# Designing a minibinder against a HigB family toxin

The binder covered a sheet surface on a HigB family toxin from a type II toxin-antitoxin system of Gammaproteobacteria. The strands displayed aromatic and aliphatic side chains, bordered by mostly positive charges. All structures and binding outcomes here were predicted computationally, and none was measured experimentally.

Target sequence: MHVISRKPFADAIKKYPNDAAAIESTYNVLNRGDFKTPQELKAVFGSLDNFKYKDKWWIIDIGGNNLRILAFIEFRHNRIFVKHIVSHKEYDLLCKKYRL

Starting binder, 93 residues: QRPVTYDDLSNLAWLRRLYREEGYSRAMLRRMRRAIRRNPGLIRRQLERAGGAVSLSVVFDIVDAIREREGLSRRDADALFEAFAERVEEANA

Computed backbone of the complex, before any changes:
Amino acid sequence: MHVISRKPFADAIKKYPNDAAAIESTYNVLNRGDFKTPQELKAVFGSLDNFKYKDKWWIIDIGGNNLRILAFIEFRHNRIFVKHIVSHKEYDLLCKKYRL
Amino acid sequence: QRPVTYDDLSNLAWLRRLYREEGYSRAMLRRMRRAIRRNPGLIRRQLERAGGAVSLSVVFDIVDAIREREGLSRRDADALFEAFAERVEEANA
């Protein structure tokens, strides 16, 4: 996919060094893969799910569920914008911001 | 939710702060500024077609059109997308 961008993954590796291998592997799979449907992406990332609060936003758990990715995905154009790579605790705080 | 405008996307102060903090070069900032300033009609037309709250799909369409017209590298186009997405998310908050 067209991954926008390498930067959030590099920042996450710096912030969560114990999860660096999982973060790097996730970037490489997304960057090298072609996923034209949610079903195709879910076949590789079994934890793929819709983000409840925003249309076309998705979540993926990585690092044995230590971290969660929040991303905007356009499957039709094979593009992903990675907004957040955070712990589950931090993710819960973000959800409070998105809940109206 | 208020409409996102060309002025929201062309605001130099937030763009400069973002890239200064992220360590991007002054040359990249200049290329991005030039691409924005050269394409006001393109940007306005895409925002008008959205008709309200601007989704990131609209931001993708804007950046793709600018990238093609200006010949931006993938790195410059991705940086432009990230900058616009942040501003759009702030405006939609």

Binder helices 5 and 6 formed most of the interface, laying L56, F60, F81 and A85 over the target's I4, W57, F72 and F81. Both chains had an F81. Each design was made from, and compared with, the best so far, called the working design.

## 1. S57D/E89L

S57D/E89L gave a predicted gain and became the working design. On helix 5, S57 had hydrogen-bonded to target K56 and E74; aspartate made a salt bridge with K56 and touched target F72, though it lay near the negative E74. On helix 6, position 89 traded a salt bridge with target K54 for packing against target W57 and K83. Binder F60 also reached target E74. The new charge pair, the nonpolar cover, or both may have helped.

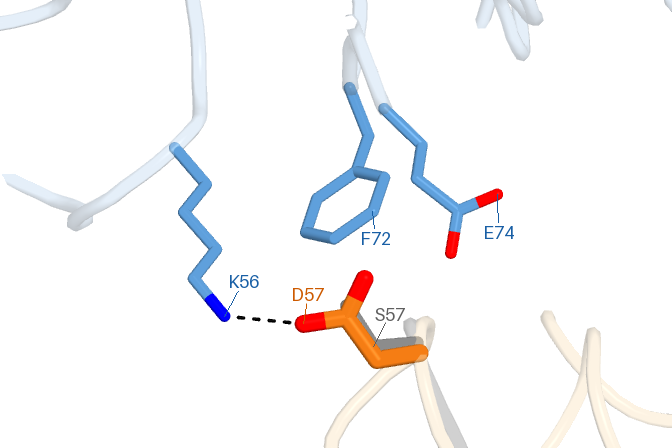
S57D with the old side chain in gray, the new in orange, and target K56, F72 and E74 in blue. Each close-up shows one of several predicted models, with close polar atoms joined by dashes; some don't hold up in repeat predictions, and the text doesn't count them.

## 2. D78E

D78E brought a predicted loss and was dropped. This helix 6 residue kept its hydrogen bond to target H2 and its contact with target I4, but stopped packing against the histidine. The charge was unchanged, so the extra methylene probably spoiled a close fit.

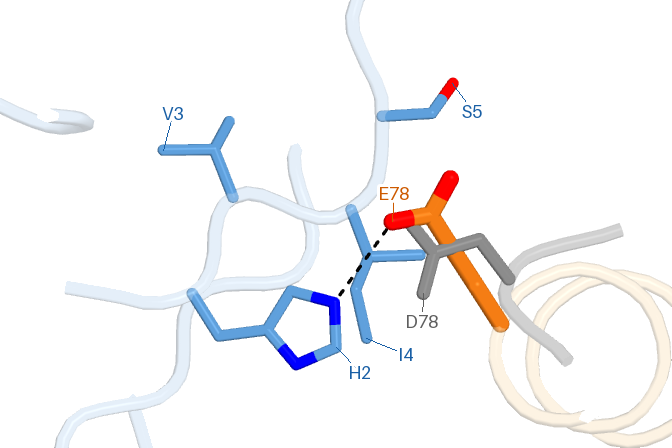
D78E beside target H2, V3, I4 and S5.

## 3. D57V/F81V

D57V/F81V left the prediction essentially level, and the working design stood. V57 gave up the bridge to target K56 and rested against target F72 and E74; removing a repulsion may have offset losing an attraction. Binder V81 still reached target I4 and F81. Binder F60 gained contact with target F81, while binder D78 and E82 lost packing against target H2 and I4, respectively.

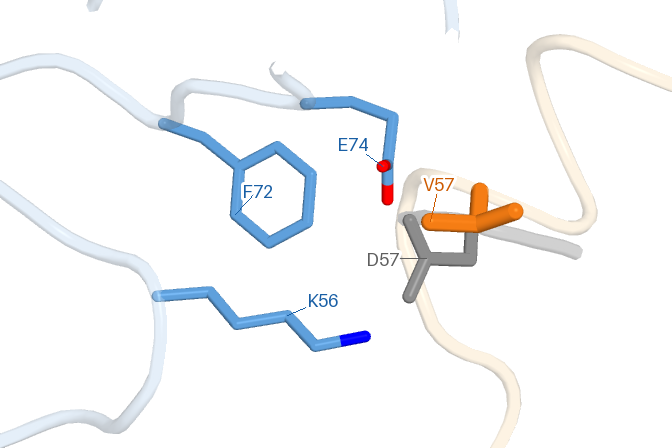
D57V with target K56, F72 and E74.

## 4. L56I/F60L

A predicted loss followed L56I/F60L, which was set aside. Binder L56 had spanned target W57, F72 and F81, whereas isoleucine reached only F72. L60 retained target E74 and R79 but lost the ring's contacts with I4 and F72. Both helix 5 substitutions were hydrophobic, suggesting that shape and reach mattered too.

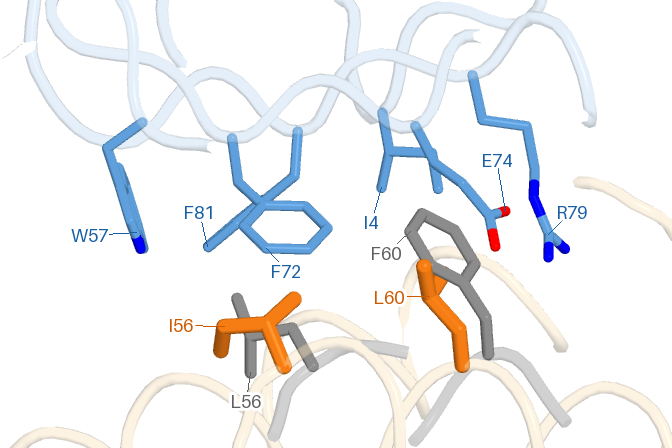
L56I and F60L facing target I4, W57, F72, E74, R79 and F81.

## 5. E82V

E82V produced a predicted gain and was carried forward. The helix 6 glutamate had lain against target I4 and hydrogen-bonded to target S5; valine only grazed target I4 and F81. Target K7 lost its salt bridge with binder E22 and gained a backbone hydrogen bond with binder E21. The benefit may have come from removing a charge, costly to desolvate, from beside the hydrophobic patch.

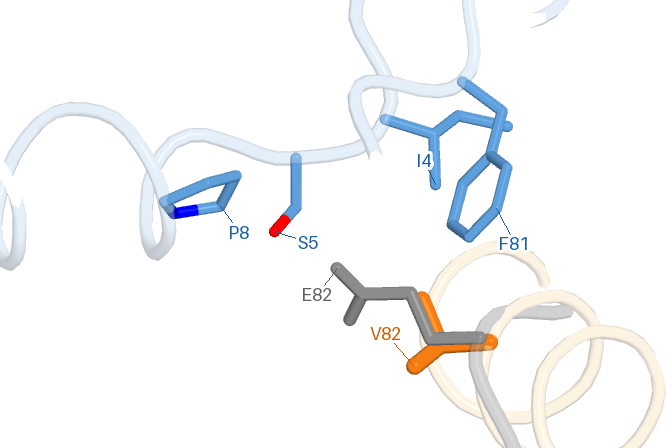
E82V near target I4, S5, P8 and F81.

## 6. F60V/L89P

F60V/L89P was rejected after a large predicted loss. Where F60 had covered target I4, F72, E74 and R79, valine merely brushed F72 and R79. P89 lost hold of target W57 and K83, and binder E86 stopped packing against K83. Proline, lacking a backbone amide hydrogen, may also have disturbed helix 6.

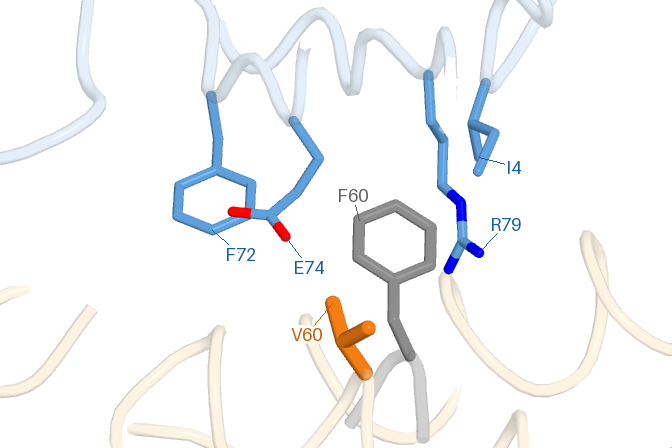
F60V opposite target I4, F72, E74 and R79.

## 7. D57S/L89E

Restoring two starting residues with D57S/L89E caused a predicted loss, so D57 and L89 stayed. Serine again hydrogen-bonded to target K56 and E74, and glutamate bridged to target K54. Gone were the K56 salt bridge and the packing against target W57 and K83, along with binder F60's packing against target E74 and binder D78's against target H2. This echoed design 1 without separating the substitutions.

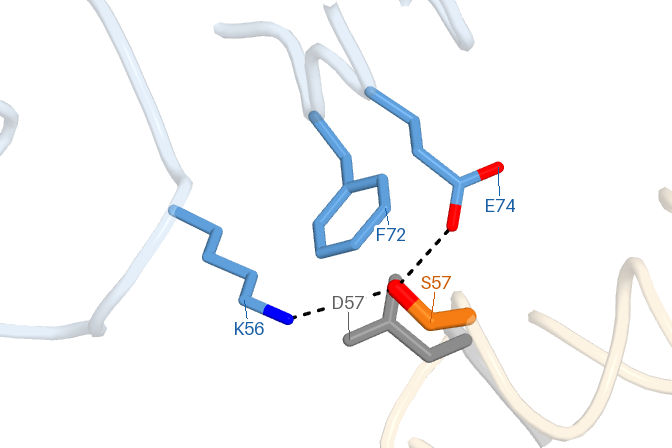
D57S alongside target K56, F72 and E74.

## 8. D64Q/L89Q

With D64Q/L89Q came a large predicted loss, and neither was kept. Neutral Q64 on helix 5 lost the salt bridge to target R79. Q89 still met target W57 and K83, although an amide probably suited that surface less than leucine did. Binder E21's hydrogen bond to target K7 and binder E86's packing against K83 also disappeared.

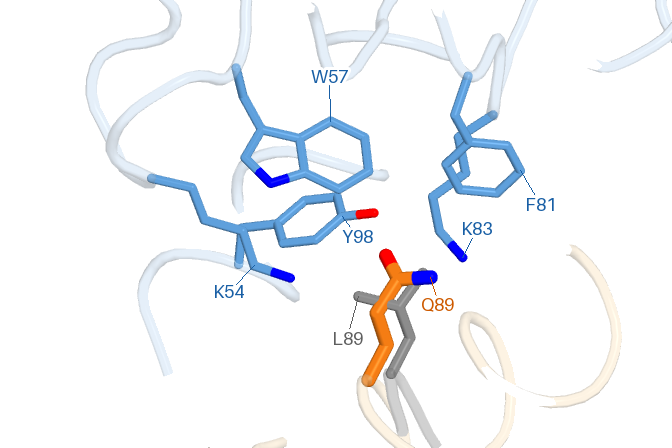
L89Q among target K54, W57, F81, K83 and Y98.

## 9. E22V/E86S

E22V/E86S led to a predicted loss and was discarded. On helix 2, valine touched target K7 as glutamate had. On helix 6, the short, neutral S86 lost both the packing and the salt bridge with target K83. That looked the likelier cause, though it was not tested alone.

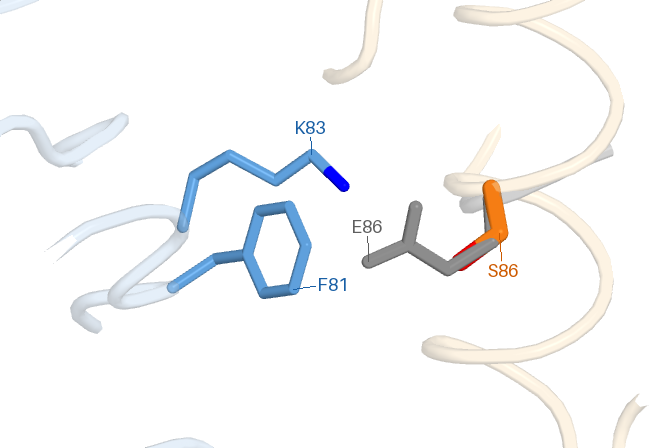
E86S next to target F81 and K83.

## 10. M32A

M32A alone caused a large predicted loss and was not retained. Neither side chain at this helix 3 position made lasting contact with the target, yet the binder adopted a different pose. Direct contacts did not explain the result; methionine may have supported the binder's own fold.

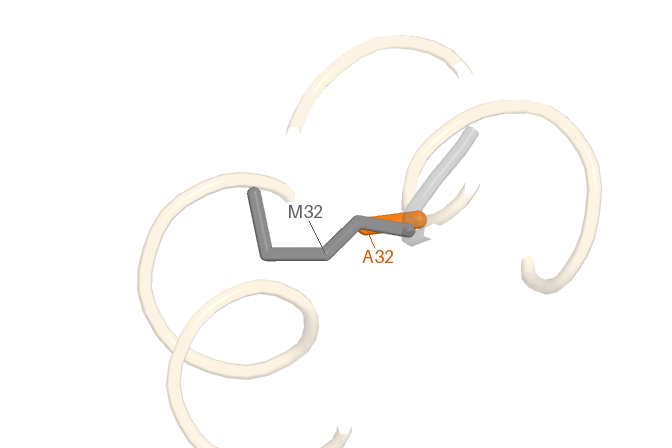
M32A, with the old binder laid onto the new pose and no target residue close enough to draw.

## 11. F60D/R74N/A85L

The predicted loss from F60D/R74N/A85L was large, leaving the working design unchanged. The variant could not be placed reliably, so its contacts were unknown. Previously, F60 had covered target I4, F72, E74 and R79, R74 had engaged target H2, and A85 had met target F81. Burying aspartate against nonpolar residues was one plausible cost, and crowding at position 85 another.

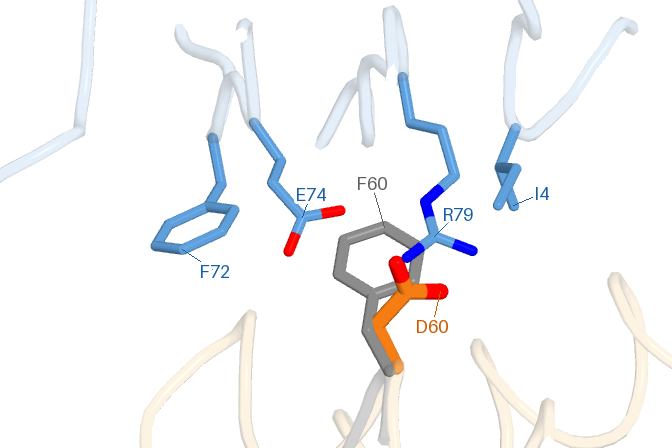
F60D laid onto the earlier design's pose, with target I4, F72, E74 and R79.

## 12. E21R/R74Q/V82I

E21R/R74Q/V82I yielded a predicted gain and became the working design. On helix 6, I82 settled against target I4, which valine had only skimmed, and Q74 preserved arginine's hydrogen bond and packing with target H2. On helix 2, R21 lost the backbone hydrogen bond to target K7 and scarcely reached it. Fuller hydrophobic packing was a reasonable explanation, but no substitution was isolated.

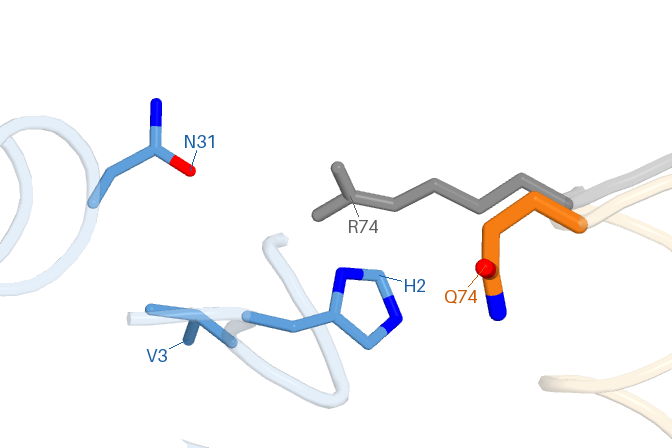
R74Q near target H2, V3 and N31.

## 13. L56R/Q74Y/D78E

L56R/Q74Y/D78E suffered a large predicted loss and was abandoned. No dependable binding arrangement emerged. L56 had nestled against target W57, F72 and F81, where a long, charged arginine was probably hard to accommodate. The other substitutions altered both hydrogen-bond partners of target H2, and D78E had already been unfavorable alone.

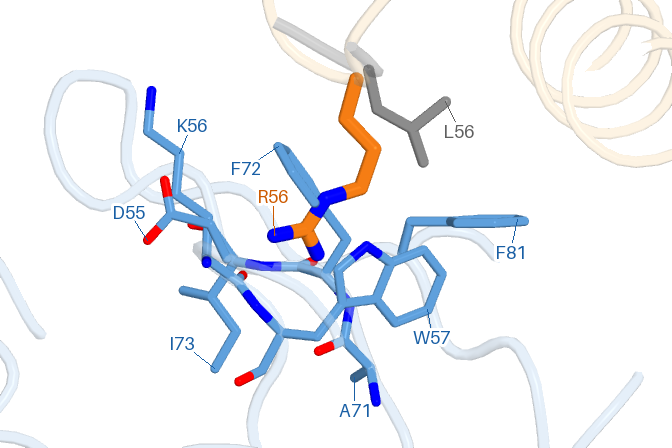
L56R laid onto the earlier design's pose, with target residues including W57, F72 and F81.

## 14. F81V/A85L/L89M

A large predicted loss ruled out F81V/A85L/L89M. Binder V81 kept target I4 but lost target F81, as did binder L56 its contact with that ring. L85 still met the ring, and M89 added it to target W57 and K83, while binder E86 stopped packing against K83. Since F81V had been tolerated in design 3, extra bulk at 85 or 89 may have displaced neighboring side chains.

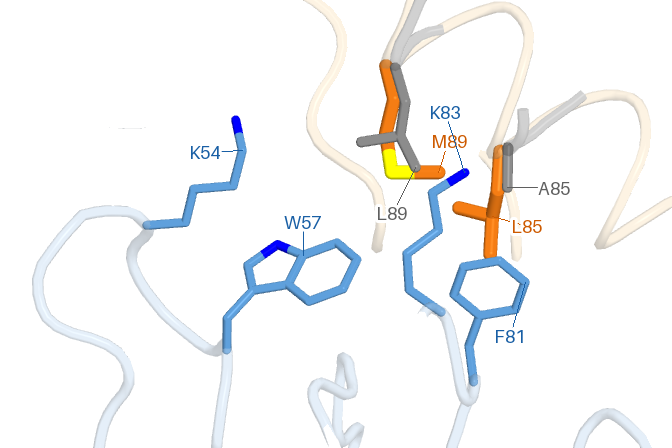
A85L and L89M beside target K54, W57, F81 and K83.

## 15. F60I/D64Y

F60I/D64Y registered a predicted loss and was not adopted. I60 touched target E74 and H77, giving up I4, F72 and R79. Y64 lay against target H77 and R79, replacing the R79 salt bridge with a hydrogen bond. The new contacts apparently did not repay the lost aromatic packing and charge pairing.

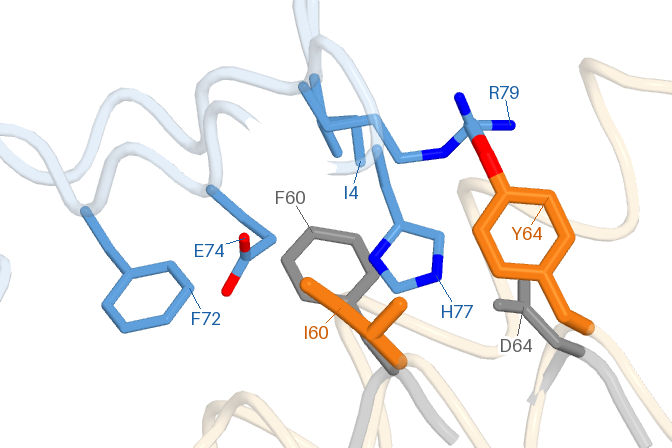
F60I and D64Y with target I4, F72, E74, H77 and R79.

## 16. D64E/A85M

D64E/A85M resulted in a large predicted loss and was dropped. Despite keeping its charge, E64 lost the bridge to target R79. M85 contacted target F81 as alanine had, while binder D78 stopped packing against target H2. The longer acid may have fitted poorly, or methionine may have wedged the surfaces apart.

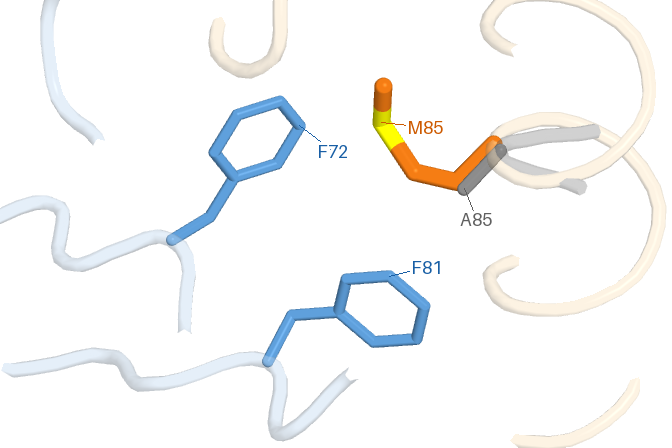
A85M facing target F72 and F81.

## 17. L56F/D57L

For L56F/D57L the outcome was a predicted loss, so the working design remained. F56 retained contact with target W57, F72 and F81. L57 lay against target K56, F72 and E74 without a salt bridge. Design 3 had lost that bridge at no net cost, so the larger side chains may have contributed here.

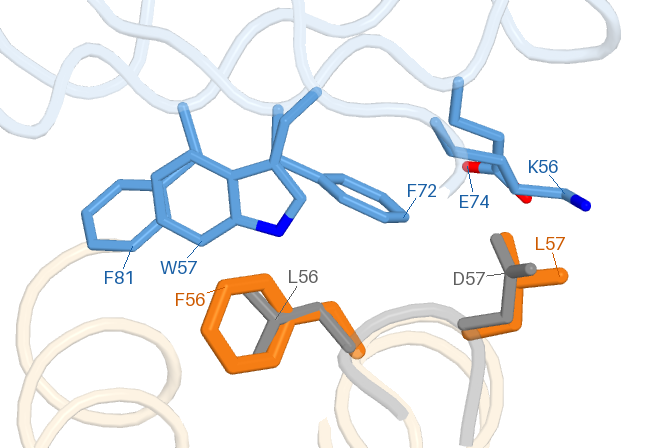
L56F and D57L opposite target K56, W57, F72, E74 and F81.

## What the target wanted from a binder

Design 12 was the best overall, with a confidently modelled interface and a large predicted gain over the start. It carried E21R/S57D/R74Q/E82I/E89L.

Final sequence: QRPVTYDDLSNLAWLRRLYRREGYSRAMLRRMRRAIRRNPGLIRRQLERAGGAVSLDVVFDIVDAIREREGLSQRDADALFIAFAERVLEANA

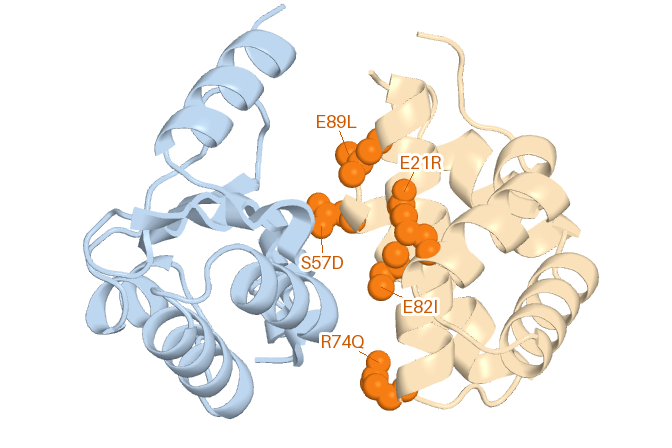
The final complex, with the target pale blue, the binder pale orange, and side chains differing from the start as orange spheres.

The predictions favored a closely fitted hydrophobic center: binder L56 against target W57, F72 and F81, an aromatic F60 across target I4 and F72, and a small A85 over target F81. Nonpolar binder residues at 81 and 82 covered target I4, and L89 covered target W57 and K83.

Around that center, they favored binder acids D57, D64 and E86 opposite target K56, R79 and K83, respectively, although position 57 allowed some latitude. Binder Q74 and the short D78 supplied hydrogen bonds to target H2.

Designs fared worse in prediction when they put charge at binder positions 56 or 60, removed the ring at 60, enlarged 85, lengthened the acids at 64 or 78, or placed polar residues or proline at 89, though most of those substitutions were tried only in combination. The predictions also favored keeping binder M32, even though it lay outside the interface.